The target is a thioredoxin-like fold domain-containing protein from Alphaproteobacteria: MRAIRLLAVLAIASTSLAAAPAPKKAATRAAAPANWNALVARTPSGTHLLGNPNAKVRLGEYVSYTCSHCAEFHIASEAALRLKYVQSGAVSVEINHVLRDPVDATIAQLVNCGPPSKFLINHSMFLRSQSKWIQGIARSTPAQRNRWYTGDRAMRMRAVASDFHFYDMMATRGYDRMTLDKCISDNALAERLAAISAASDKLGVDHTPSFTLNGQLLVGTNGWDLLEPQIAARL

The starting binder is a nanobody: QLQLVESGGGLVQAGGSMRLSCAASRNVRFFPIGWHRQAPGKQRELVAKIWMGGTDYADSVKGRFTISRDNTKNTVYLQMNSLKVEDTAVYYCAAFNGSYMEWYWGQGTQVTVSS

Predicted complex (target, then binder):
Amino acid sequence: MRAIRLLAVLAIASTSLAAAPAPKKAATRAAAPANWNALVARTPSGTHLLGNPNAKVRLGEYVSYTCSHCAEFHIASEAALRLKYVQSGAVSVEINHVLRDPVDATIAQLVNCGPPSKFLINHSMFLRSQSKWIQGIARSTPAQRNRWYTGDRAMRMRAVASDFHFYDMMATRGYDRMTLDKCISDNALAERLAAISAASDKLGVDHTPSFTLNGQLLVGTNGWDLLEPQIAARL
Amino acid sequence: QLQLVESGGGLVQAGGSMRLSCAASRNVRFFPIGWHRQAPGKQRELVAKIWMGGTDYADSVKGRFTISRDNTKNTVYLQMNSLKVEDTAVYYCAAFNGSYMEWYWGQGTQVTVSS
């Protein structure tokens, strides 16, 4: 009775391992429409980005802590920017430091102390209280001013932080003196902040506050009332 | 890059007056900017500066020297009155770069006060 020899069919096994349809959503755990107002990231250059990194409108802010118009802009804009534009994910905000003087540079060093999640609260504290701490400029002595402009960078920044009572202000944010002095001594941070400020000159920033929308510098826009319609027009 | 060029120095008799000029290569309205001097065998010292808090003068020149700025010409002036032999020095214009926290210096101009 016949033995049936089964012919081995050579199955082509080479077709099933290629090109798994790699989902283009390799980052499928990217945030849903969360509260984008709670998201702050430190960029590779050392700036801070608030909100949706894929926002349709990308606002660049160019600000100085010792500039009165920057404090006015922050007070006028913060609530509307965060609640009306950033929260929905439609607008992101990148904060760029423009460092004009030793007081400005010292504040920038201090507000960058710690994790990215502390930046905006520290940043807002200095701008909202500018009218109070800026009095230290008018009341300063020649000896105090000499300490701000002369000598080693860390020594200058410690003199500014002491003379303006910034150690006390930062203590309200949970920082101790030793932590703040370590941040002040951080030369790599100071170099990144210097580079951020110098990059604004290359962009053509010649006044503060200044703004970009999607990388384009806005001419003649110096406050919230002029900025907001331009944001809305691009949404 | 910011460049500073001094002019207006020279020889003057004691009791006389002289005005120094510092031309900047770009707008310096927001720069701390001013004048320093170095007498022979002395260290460089601040004479006068304009900054965000106003004007500063060395005690030795208060009431005799006045610093001023013309933003339309990107120029800073030092008006020197009642000059003394002790005011003889090289006078340097200097502007402060806030990004790198360092001074930029001009090449200097000689002021010589003769008795």

Residues are numbered sequentially along each chain, not by an antibody scheme. Every structure and outcome here is a computed prediction, not a laboratory measurement.

The site centers on a target loop carrying L99, R100 and D101, which leads into a helix at P102. The nanobody's CDR2 loop meets target I137 and R145, while CDR3 reaches target R156 and A194. All three CDRs touch target Y149. Each mutant is compared with the template, meaning the best design so far.

Would a mutant with R29A, F30D and F31Y outcompete the starting binder? In CDR1, R29 and F31 make no lasting contact with the target, and F30 only grazes target R100.

Result: Yes, plausibly it would, with a large predicted gain, and it becomes the template. Binder D30 forms a salt bridge with target R100, Y31 rests against the same arginine, and A29 stays clear. Binder P32 and W51 gain contact with target D101, though a few contacts elsewhere lapse. Engaging R100 is a likely reason for the gain, but this mutant cannot separate the three edits.

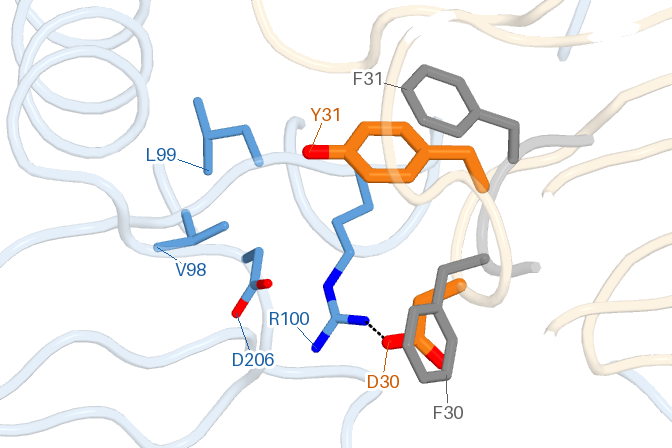
F30D and F31Y, with old side chains in gray, new ones in orange, and target V98, L99, R100 and D206 in blue. These views use one predicted model apiece and draw its polar contacts as dashes; the text counts only contacts that most of the models share.

Is M101V worth making? In CDR3, M101 lies among target P102, A105, R153, R156 and M157, and its backbone hydrogen-bonds to R156.

Result: Probably not; binding is predicted to fall sharply. Valine keeps the hydrogen bond but otherwise touches only target R153. Its short, branched side chain probably cannot fill the space that the long, flexible methionine occupies.

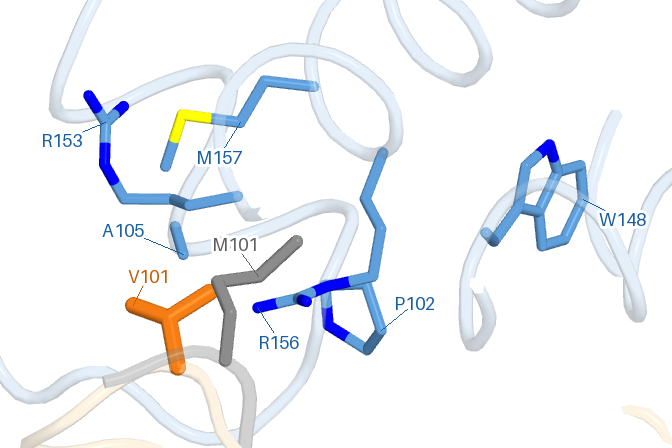
M101V among target P102, A105, R153, R156 and M157.

Would D30F make the binder better? The edit returns phenylalanine to the CDR1 position where aspartate pairs with target R100.

Result: Probably not; it looks worse in the prediction. F30 lies against R100 without a salt bridge, and several CDR2 contacts rearrange. The charge pair seems to help in this template, although those other shifts may also matter.

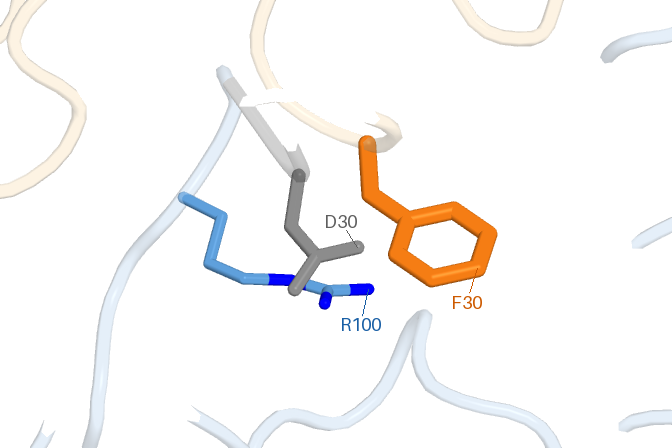
D30F beside target R100.

Would the G98T mutant outcompete the template? G98, in CDR3, makes a backbone-to-backbone hydrogen bond with target R100.

Result: No, it is predicted to lose by a wide margin. The nanobody cannot be placed reliably on the target, so there are no new contacts to read. Glycine, having no side chain, may permit a close approach or a backbone shape that threonine hinders.

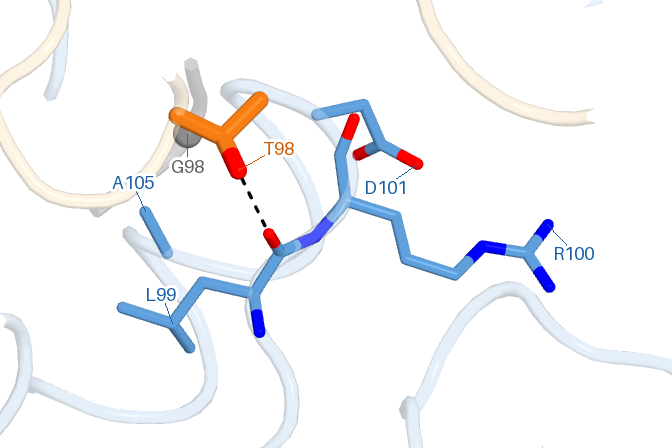
G98T with target L99, R100, D101 and A105.

Is it worth combining M52R, D56Y and G98N? In CDR2, M52 touches target T66 and I137, and D56 forms a salt bridge with target R145. In CDR3, G98 bonds to the backbone of target R100.

Result: Probably not; a steep fall in binding is predicted. Again, no trustworthy arrangement of the complex emerges. The mutant puts a charge beside a hydrophobic residue, removes an acidic partner and replaces the glycine, and any of these could be responsible.

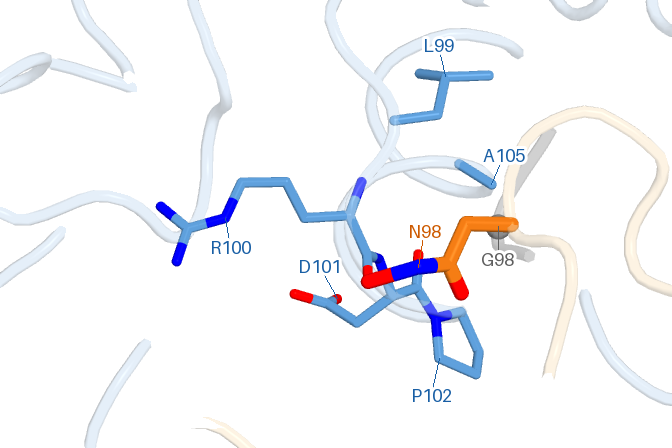
G98N with target L99, R100, D101 and P102.

Would P32A improve the binder? This CDR1 proline sits against target D101 and Y149.

Result: Probably not; the prediction is far worse. Alanine keeps Y149 but loses D101, and binder W51 and F96 lose D101 too, although W51 gains target R145 and Y149. The rigid proline ring may both supply a contact and position its aromatic neighbors.

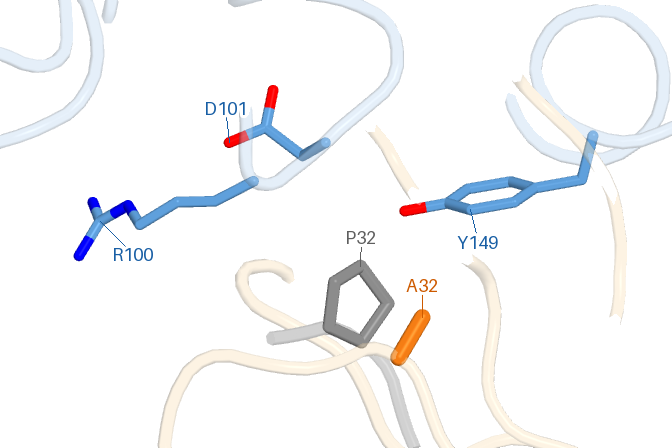
P32A near target R100, D101 and Y149.

Would the S99A mutant beat the template to the target? Binder S99, in CDR3, touches target A194 and hydrogen-bonds to target S197.

Result: Yes, plausibly; better binding is predicted, and the edit joins the template. Alanine gives up the bond to S197, keeps A194 and gains a backbone hydrogen bond with target L99. Dropping the hydroxyl may let the two backbones pair more comfortably, so a side-chain hydrogen bond is not always worth keeping.

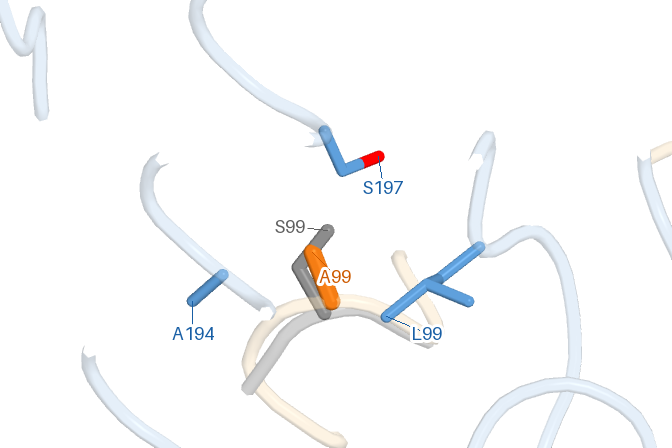
S99A with target L99, A194 and S197.

Is D30E worth trying? It lengthens the acidic CDR1 side chain that pairs with target R100.

Result: Not for binding; little change is expected, and the template keeps D30. Glutamate makes the same contact and salt bridge, probably because the flexible arginine accommodates either length.

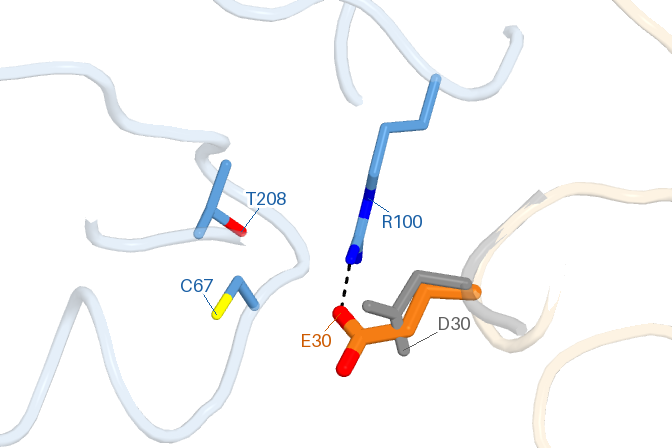
D30E with target C67, R100 and T208.

Would G54V make the binder better? This CDR2 glycine has no consistent contact with the target.

Result: Probably, yes; the prediction improves, and V54 is carried forward. Valine reaches target I137 and R145. It likely adds hydrophobic contact with the isoleucine and the hydrocarbon stretch of the arginine, using surface that glycine leaves uncovered.

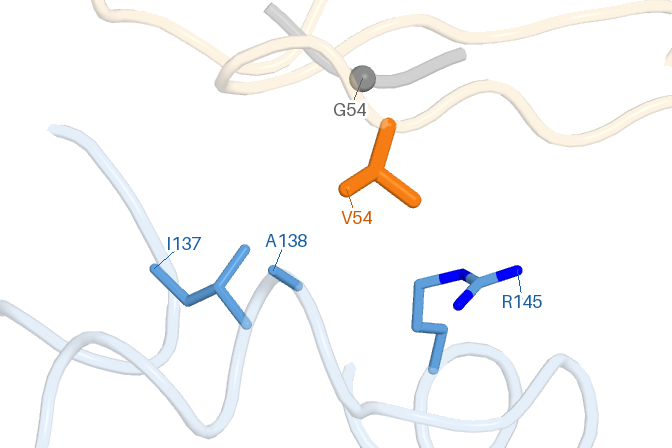
G54V near target I137, A138 and R145.

Would a mutant with P32Y, Y100I and W103L outcompete the template? In CDR1, P32 touches target D101 and Y149. In CDR3, Y100 rests on target A194 and W103 on target Y149.

Result: No, it is expected to lose heavily. Binder Y32 keeps only Y149, I100 just brushes A194, and L103 has no stable contact. The bond from binder G98 to target R100 also disappears, and a new salt bridge from binder E102 to target R156 does not make up the difference. A poorer fit in several places is the likely cause, with no single edit isolated.

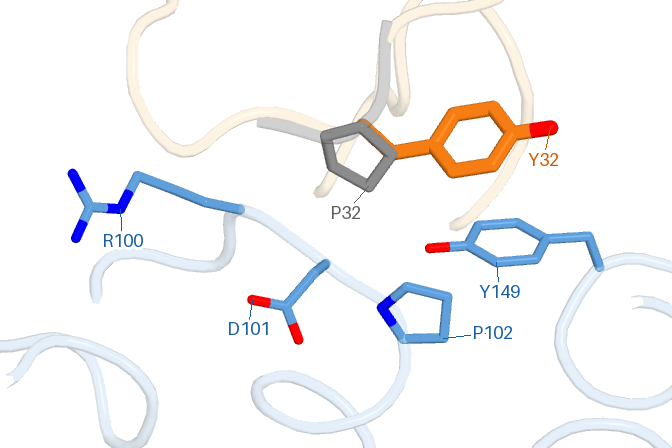
P32Y with target R100, D101, P102 and Y149.

Is G98K worth making? In the current template, this CDR3 glycine hydrogen-bonds to the backbones of both target L99 and R100.

Result: Probably not; binding is predicted to drop a long way. Lysine touches target P102, but both backbone bonds vanish, as does the one from binder A99 to target L99. Together with G98T, this suggests that the backbone pairing leaves little room for a side chain here.

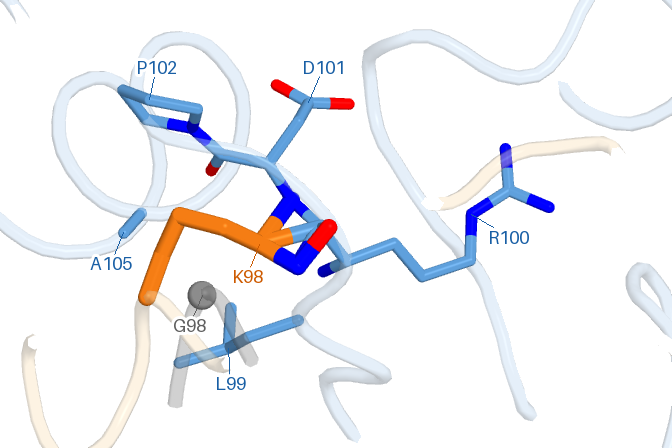
G98K with target L99, R100, D101 and P102.

Would Y31W give a better binder? Y31, in CDR1, lies against target R100.

Result: Probably not; the prediction looks about the same, and Y31 stays. Tryptophan also lies against R100, while binder G98 loses its bond to target L99 at no clear cost. Either aromatic ring seems able to offer the arginine a suitable face.

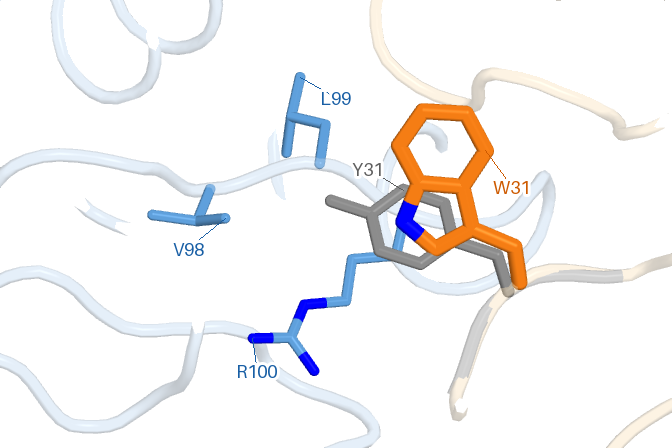
Y31W beside target V98, L99 and R100.

Would a D30F mutant outcompete the template now that both carry A99 and V54? Binder D30 still forms its salt bridge with target R100.

Result: Plausibly not; they are predicted to be evenly matched, and D30 stays. Phenylalanine again touches R100 without the charge pair, yet the earlier penalty is absent. The intervening edits may make the salt bridge less important, though the contacts at this position do not explain the difference.

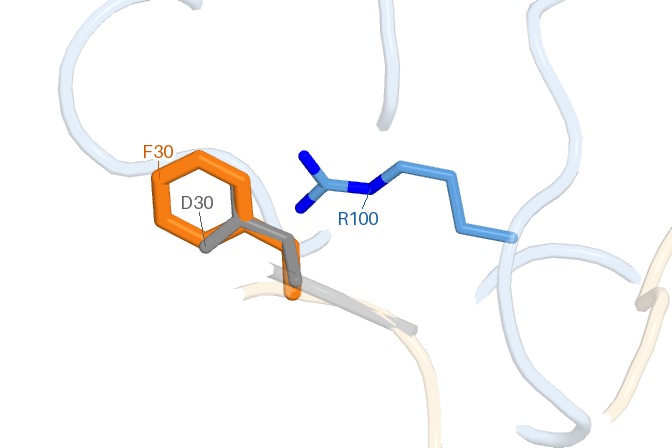
D30F next to target R100.

Is F96L worth it? F96, in CDR3, nestles against target D101, P102 and Y149.

Result: Probably not; binding is predicted to fall. Leucine touches the same residues, but binder G98 loses its backbone bonds to target L99 and R100. The larger, flat ring may brace CDR3 in the shape that this pairing requires.

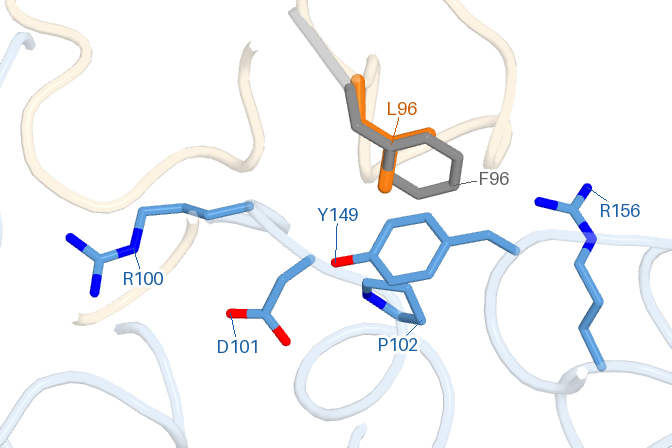
F96L with target D101, P102 and Y149.

The best design carries R29A, F30D, F31Y, G54V and S99A, and is predicted to bind far better than the start: QLQLVESGGGLVQAGGSMRLSCAASRNVADYPIGWHRQAPGKQRELVAKIWMGVTDYADSVKGRFTISRDNTKNTVYLQMNSLKVEDTAVYYCAAFNGAYMEWYWGQGTQVTVSS

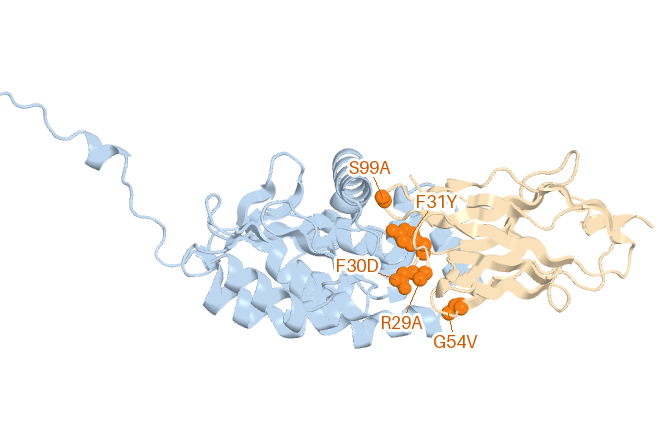
The whole final complex, with the target in pale blue, the binder in pale orange and the side chains that differ from the start as orange spheres.

The predictions favor a binder whose CDR3 pairs backbone to backbone with target L99 and R100. That means glycine at binder position 98, alanine in preference to serine at 99, and phenylalanine rather than leucine at 96. They also favor a long methionine at 101, reaching between target P102 and M157, and proline at 32, against target D101 and Y149.

Around target R100, tyrosine and tryptophan serve about equally at binder position 31, as do aspartate and glutamate at 30, although the value of that charge depends on the rest of the design. In CDR2, the predictions favor valine over glycine at 54, beside target I137 and R145. Binder W51, M52, D56, Y100 and W103 also line the interface, but none is tested alone.

The changes to avoid, by these predictions, are adding a side chain at binder position 98, shortening those at 96 or 101, and giving up the proline at 32.